# Side-chain edits in a minibinder for a bdelloid F-box protein

A binding site that mixes hydrocarbon side chains with acids and bases poses a chemical problem: a partner gains by covering nonpolar surface, but pays for stripping water from charged groups. Here the site spans strands and loops of an F-box domain-containing protein from Bdelloidea, and the partner is a helical minibinder of 63 residues. All structures and effects on binding described here are computed, and none is measured.

Target sequence: MKNRISISSKLETFPNEIFFEIFDRLLPSDLYQAFYGLNIRLNTILNDSRMRFRDNISSFNSKEFHLYIQNILPQILNRLVSFTFGTYDTDEYQQASCFLHTYSIDLTHFQHLRTLVIIKMTISDVPIIQSAVIRLIHLVNLRLSVDSNDVGRLSVVNITNDLLLGSRLKHVKMDMCARIVFENINQISNIEQLSIVWCQLQELTHLLQYTPQLYTLKATISGLNDSQNWIESFPINFTQQYNLRLRSLKLVIDSILFDHLLLFLQQLTELRSLWLLLNHYEYMNVDKWENLFKSSLVKLDQLDLTIALMKPILPVQTILFSTPSLICEKFNTKFWFDRGWCAKLHEYDHCIRLIVLNNMISTIKRLKRQ

Starting binder sequence: GKPKITREQWIEANRIFIRIQEQEINWEAAGHGDDRLYKDWKKAYKKAKDYKKYLEDNFEIVN

Computed backbone of the complex, before any changes:
């Protein structure tokens, strides 16, 4: 702090409105370091209960983090509306776990928090977050990720209704680097956007019965071998009464039988936008797609379908690719053109992609309707 | 000769592959300018390339 008396004297000539504009553009740590303690007027402005802060400490090293927790956070935590913590590089220290366990900071003290982002927490931190979310009464946006170094290949993360029941909670994103299992989902959630990495398809179908306001869903789905009897456990026709308002679906699909995917998709009759990334040649069965779009997804207007086939660990797959242009042509018939969709085949060193997208004419029509 | 690739190894290879494709597509959609997406893709791509090479070097590919 250079020439503190001279700086303070010049700053007192500005009206409060100018200080509010300056303060809105600074991070709390920079703001408090630069201005706090200069004079009574500035301290009064900084401590005004109407001041709201947004902070992101994910770039802090361990020393910066500990000083922040000790010296800055206690002064601002009840005025934070957006807070991001946890570090992407956990090799040296796990900031999120230090925040939640070592310092045992009670998230419910963030009385005005609307957005919470936690980067690379541990599995053991998940119950703490679940218990806090319902008590964060202003929370709208929640983004969680778990450190991949903390989870084993077969690890499971159990998510209960509590994570989804925040009174104003609308947007939830979970990247758990482990399979998500939904336990005791039996209460309606008002979430509107959900992103999950990753879960099984049957877990997702159960969740959709309790999320009637869900408008946008992104999920990474794996149906590895454990679901070979999945059809026997799948609700054949979703006979339970629920309002499904889902308009936008983005799925990354790994190792799911095509017929199981079709059973799921056919239930989403209000869908307007479908984004799919698929990794198996069985999904190139054009007749099954046509039946889906003709009979069930009749309102669909935006399609982004990618079937990506890995080159060539397996020589058998190379043989199967001997006619990829003929397969691509099956997706470029009158049926597809009438819906505004066209297919292309792109070949790369590591894969072949069959891509079905809206053509330029249908894209322009869609943009005019917005 | 080389032992045959197992079904579990094949499933894992496809799982790694699909994640790389998602990351490439996301990075392409961001106009190739998002440094975090690029770093995530590059790290994942290297892991995938190493695993693919390991399988090709040590196993006979079947199915």
């Amino acid at each position: 702090m250079k020439n503190r008396i001279s700086i303070s004297s010049k700053l007192e000539t500005f009206p409060n409105e100018i200080f509010f504009e300056i303060f809105d553009r600074l991070l709390p740590s920079d703001l408090y370091q630069a201005f706090y303690g200069l004079n009574i007027r500035l301290n009064t402005i900084l401590n005004d209960s109407r001041m709201r802060f947004r902070d992101n400490i994910s770039s802090f090293n361990s020393k910066e983090f500990h000083l922040y927790i000790q010296n800055i956070l206690p002064q601002i935590l009840n005025r934070l509306v957006s807070f991001t913590f946890g570090t992407y590089d956990t090799d040296e220290y796990q900031q999120a776990s230090c925040f939640l366990h070592t310092y045992s900071i009670d998230l419910t003290h963030f009385q005005h928090l609307r957005t919470l982002v936690i980067i690379k927490m541990t599995i053991s931190d998940v119950p703490i977050i679940q218990s806090a979310v319902i008590r964060l009464i202003h929370l709208v946006n929640l983004r969680l990720s778990v450190d991949s170094n903390d989870v084993g290949r077969l690890s499971v993360v159990n998510i209960t209704n509590d994570l989804l029941l925040g009174s104003r909670l609308k947007h939830v994103k979970m990247d758990m680097c482990a399979r998500i299992v939904f336990e005791n989902i039996n209460q309606i959630s008002n979430i509107e956007q959900l992103s999950i990495v990753w879960c099984q398809l049957q877990e997702l179908t159960h969740l959709l019965q309790y999320t009637p306001q869900l408008y946008t869903l992104k999920a990474t789905i794996s149906g590895l071998n454990d679901s070979q009897n999945w059809i026997e456990s799948f609700p054949i026709n979703f006979t339970q009464q629920y309002n499904l308002r889902l308009r936008s679906l983005k799925l990354v699909i790994d190792s799911i039988l095509f017929d199981h995917l079709l059973l799921f998709l056919q239930q989403l009759t209000e869908l307007r936008s479908l984004w799919l990334l698929l990794n198996h040649y069985e999904y190139m069965n054009v007749d099954k797609w046509e039946n889906l779009f003709k009979s069930s997804l009749v309102k669909l207007d935006q399609l982004d379908l990618t079937i990506a086939l890995m080159k060539p660990i397996l020589p058998v797959q190379t043989i199967l690719f001997s006619t990829p242009s003929l397969i691509c042509e099956k997706f470029n018939t009158k049926f597809w053109f009438d819906r505004g969709w066209c297919a292309k085949l792109h070949e790369y060193d590591h894969c072949i992609r069959l891509i079905v997208l809206n053509n330029m004419i249908s894209t322009i029509k869609r943009l005019k309707r917005q | 000769g080389k032992p045959k690739i197992t079904r579990e190894q094949w499933i894992e290879a496809n799982r790694i592959f699909i994640r790389i494709q998602e990351q490439e597509i996301n990075w392409e959609a961001a106009g190739h300018g998002d440094d975090r997406l690029y770093k995530d893709w590059k790290k994942a791509y290297k892991k995938a390339k190493d695993y693919k090479k390991y399988l090709e070097d040590n196993f006979e590919i079947v199915n």

Each design is made from, and compared with, the incumbent, meaning the best design up to that point.

## Design 1: A48Y

Binder A48 lies in helix 2. Its contacts are unknown because the starting binder cannot be placed reliably on the target. For A48Y, the predicted binding verdict is strongly favorable, and the design becomes the incumbent.

Y48 rests against target M310. The aromatic ring probably covers a nonpolar surface that alanine's methyl group cannot reach, helping to settle the binder in one orientation.

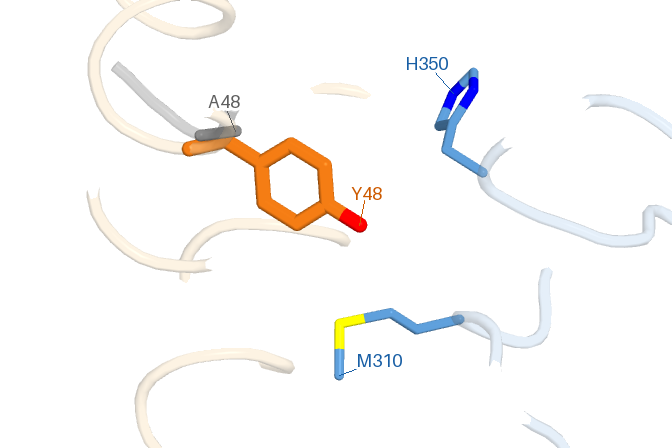
A48Y with target M310 and H350, showing the old side chain in gray, the new one in orange and target residues in blue. Each close-up shows one of several predicted models, with close polar atoms joined by dashes; some don't hold up in repeat predictions, and the text doesn't count them.

## Design 2: I16V

Binder I16, in helix 1, makes no persistent contact with the target. Introducing I16V decreases the predicted affinity, and the edit is dropped.

V16 also lacks a lasting partner. Elsewhere, binder K52 loses its hydrogen bond to the backbone of target K311, while binder I61 meets target I313. Local contacts do not explain the loss, although the smaller valine may support the helix less well.

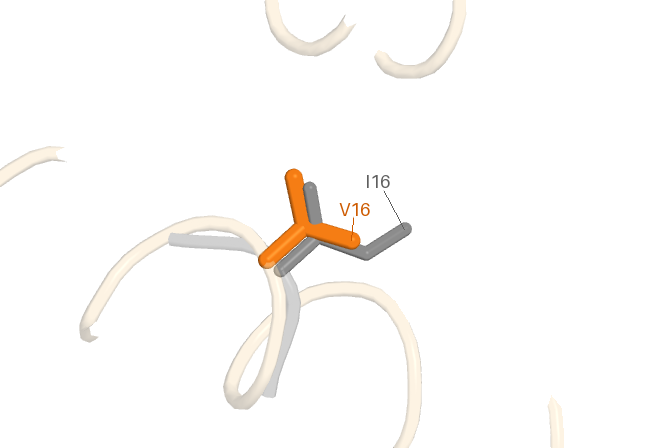
I16V, with no target residue near enough to be drawn.

## Design 3: I16L

The same binder isoleucine, still without a regular target partner, is exchanged for its isomer. Modelled against the target, variant I16L shows essentially no change in affinity, so the incumbent stays.

L16 forms no stable contact either, though binder N63 now lies against target L314. Leucine preserves the bulk of isoleucine and suits helices, which may be why it is tolerated where valine is not.

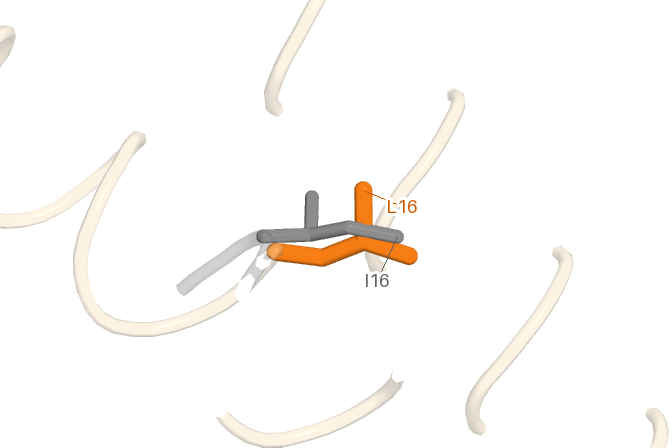
I16L, with no target residue within drawing distance.

## Design 4: I18R

Binder I18, in helix 1, nestles against target V252, L277 and N279. Introduce I18R and the result is a steep decline in predicted binding. I18 is retained.

The variant has no dependable placement, so its contacts cannot be assigned. Arginine likely forces a long, charged group into a largely nonpolar patch, where it would lose its water with little compensation.

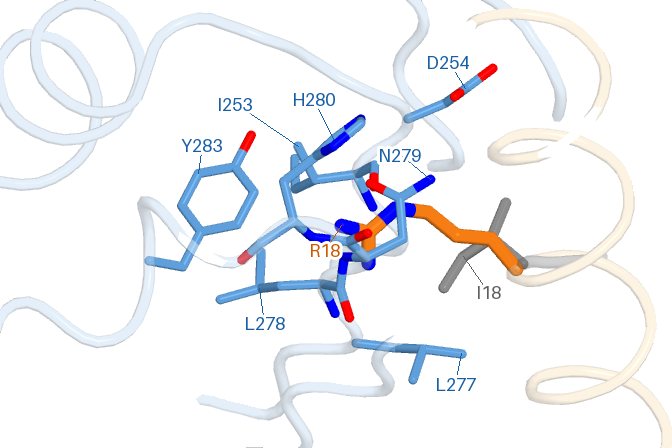
I18R laid onto the incumbent's pose, with target residues including I253, D254, L277 and N279.

## Design 5: K43T

Binder K43 sits in helix 2 and does not consistently touch the target. With K43T in place, computed binding is about the same as for the incumbent, and the edit is not carried forward.

T43 is similarly unengaged, suggesting that the interface needs neither the charge nor the length of this lysine.

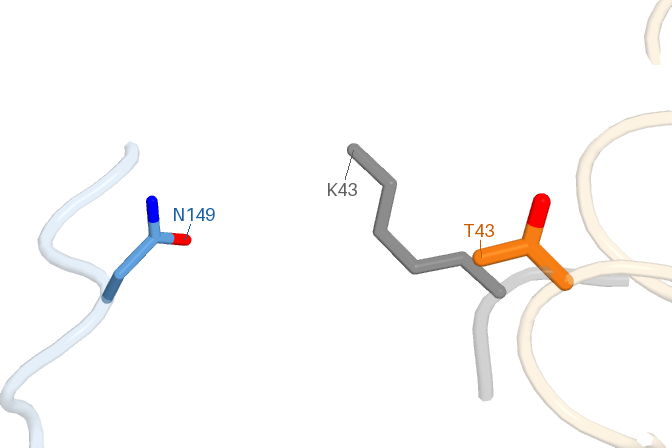
K43T with target N149.

## Design 6: E12R+N14P

Both edits fall in helix 1, where binder E12 grazes target R153 and binder N14 makes marginal contact with target N279 and M310. If the binder takes on E12R+N14P, its engagement with the target is expected to be severely impaired. The incumbent stands.

No trustworthy arrangement of the complex emerges. Proline lacks the backbone amide hydrogen that a helix relies on, so distortion of helix 1 is a plausible cause, but this design alone cannot separate the edits.

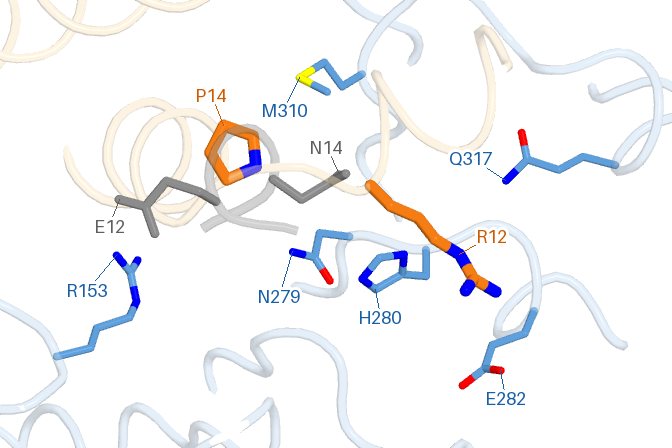
E12R+N14P laid onto the incumbent's pose, with target residues including R153, N279, H280 and M310.

## Design 7: F17L+I61E

Binder F17, in helix 1, lies across target A308, L309, M310 and C351, while binder I61, in a loop, only brushes target L314. For F17L+I61E, the predicted binding verdict is strongly unfavorable, and neither edit is kept.

The binder's position on the target becomes uncertain. Leucine may fail to fill the space of the broad phenyl ring, and glutamate may bring charge toward nonpolar surface. Either or both could be responsible.

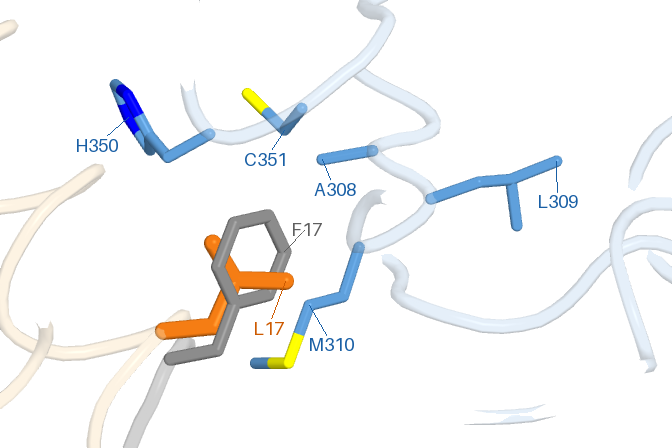
F17L with target A308, L309, M310, H350 and C351.

## Design 8: Q21I

Binder Q21, in helix 1, touches target L277 and A308 and forms a hydrogen bond with target R353. Introducing Q21I increases the predicted affinity, giving a new incumbent.

I21 gives up the hydrogen bond, keeps both nonpolar neighbors and adds target C351. Binder E24 also settles against target H350. In this mostly hydrophobic setting, burying hydrocarbon appears to be worth more than the polar interaction it replaces.

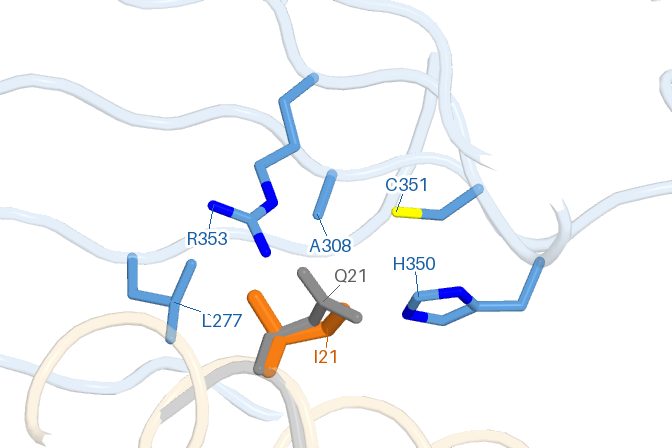
Q21I with target L277, A308, H350, C351 and R353.

## Design 9: I21M

Binder I21, seated among target L277, A308 and C351, now becomes methionine. Variant I21M, assessed against the target, shows no appreciable change in predicted affinity. I21 remains.

M21 keeps those neighbors and reaches target H350, against which binder E24 no longer packs. Binder A13 and R15 pick up target M310 and D254, respectively. Position 21 seems to accept either a branched or a flexible hydrophobic side chain.

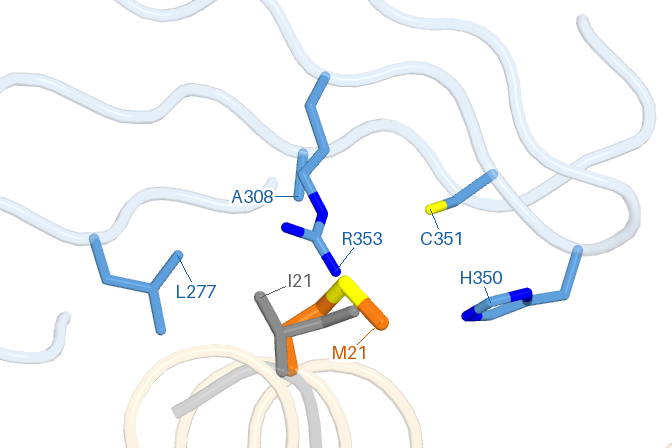
I21M with target L277, A308, H350, C351 and R353.

## Design 10: E12R

In the present incumbent, binder E12 forms a salt bridge from helix 1 to target R153. Introduce E12R by itself and predicted binding improves. The edit is carried forward.

R12 pairs with target D150 and lies against target G152, despite the like charge of target R153 nearby. Binder E8 takes over the bridge to that arginine, and binder R19 meets target V151, while binder K52 loses contact with target M310. The gain plausibly comes from giving both charges of the target loop a partner. It also points to proline as the likelier problem in design 6, although the backgrounds differ.

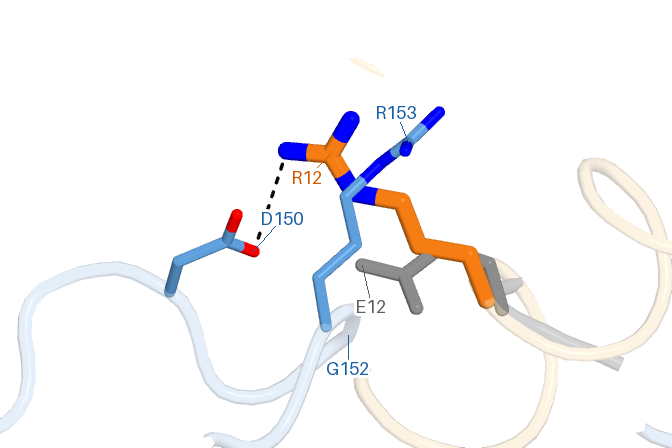
E12R with target D150, G152 and R153.

## Design 11: R19Y

Binder R19, in helix 1, leans on target V151. With R19Y in place, modelled binding is about the same as for the incumbent, which is retained.

Y19 covers the same valine. Binder I61 gains contact with target L314, and binder W10 parts from target M310. The ring and the hydrocarbon stem of arginine may offer the valine comparable surfaces.

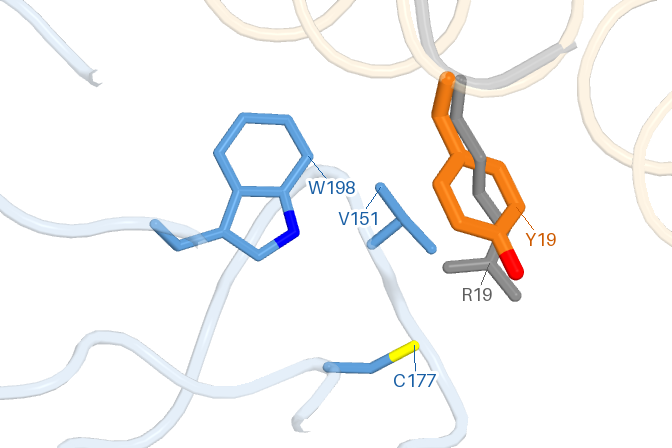
R19Y with target V151, C177 and W198.

## Design 12: E28I

Binder E28, late in helix 1, forms a salt bridge with target R353. If the binder takes on E28I, its engagement is predicted to be impaired, so E28 stays.

I28 finds no lasting partner. Binder F17 loses target N279, binder I21 trades target C351 for R353, and binder E24 loses a hydrogen bond to target H350, although binder A13 gains target M310. The charge pair probably holds this end of the helix in position.

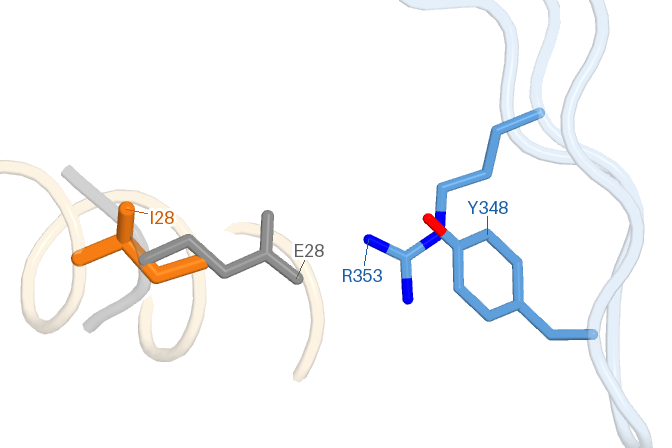
E28I with target Y348 and R353.

## Design 13: A13L+R19Y

In helix 1, binder A13 scarcely reaches target M310, and binder R19 rests on target V151. For A13L+R19Y, the computed binding verdict is favorable, and both edits enter the incumbent.

L13 packs against target M310, as binder K52 does once more, and Y19 stays on target V151. Binder W10 leaves the methionine, and the bridge from binder E8 to target R153 is lost. Because R19Y alone is neutral in the same background, the gain likely reflects leucine's longer reach, though cooperation with Y19 is not excluded.

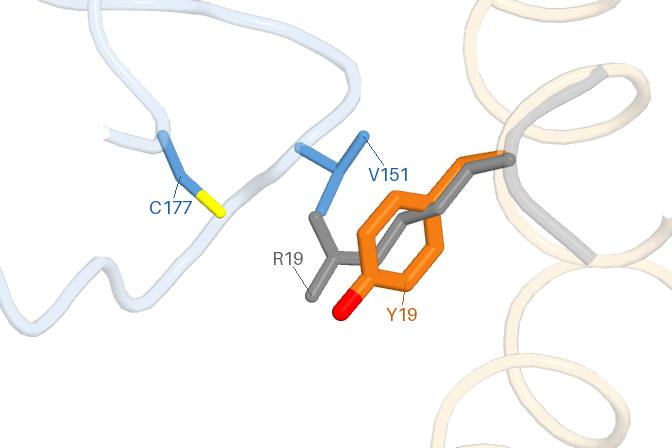
The R19Y edit of this pair, with target V151 and C177.

## Design 14: R36M

Binder R36, in helix 2, lies against target Y88. Introducing R36M leaves the predicted affinity essentially unchanged, and the edit is not adopted.

M36 touches the same ring, suggesting that this contact depends more on a long side chain than on positive charge.

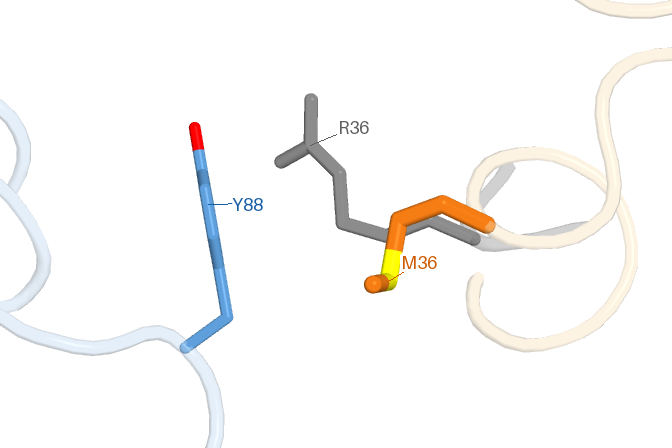
R36M with target Y88.

## The combined edits: E12R+A13L+R19Y+Q21I+A48Y

Design 13 is the best overall. It has a confidently modelled interface and is predicted to bind far better than the starting binder.

Final sequence: GKPKITREQWIRLNRIFIYIIEQEINWEAAGHGDDRLYKDWKKAYKKYKDYKKYLEDNFEIVN

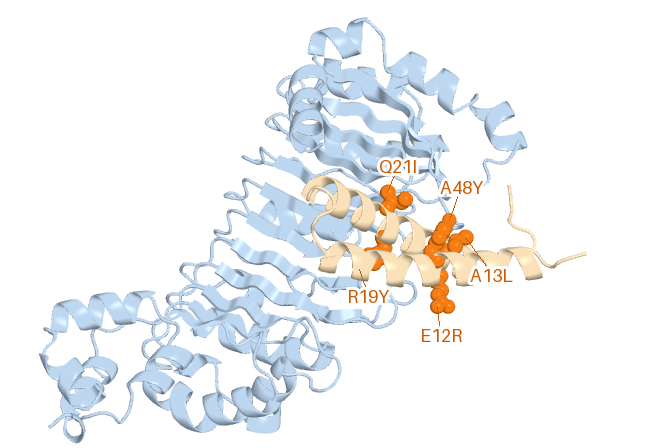
The whole final complex, with the target in pale blue, the binder in pale orange and side chains that differ from the start as orange spheres.

## What this target wants from a binder

The predictions favor a hydrophobic face on helix 1, with binder F17, I18, I21 and I25 covering the target strands around V252, L277, A308 and C351. Isoleucine and methionine serve about equally at binder position 21. Larger nonpolar or aromatic side chains are favored around target M310, supplied by binder Y48 and, less directly tested, L13.

Charged partners border this core. Binder R12 pairs with target D150, and binder E28 with target R353. The final model also pairs binder E24 with that arginine and binder E22 with target K218, though neither position is varied. Binder positions 19, 36 and 43 tolerate the replacements tried, and position 16 accepts isoleucine or leucine.

The predictions disfavor arginine at binder position 18, valine at 16 and exchanging the acid at 28 for isoleucine. Proline within helix 1, a smaller side chain at 17 and an acid at 61 also merit caution, although the evidence against each comes only from paired edits.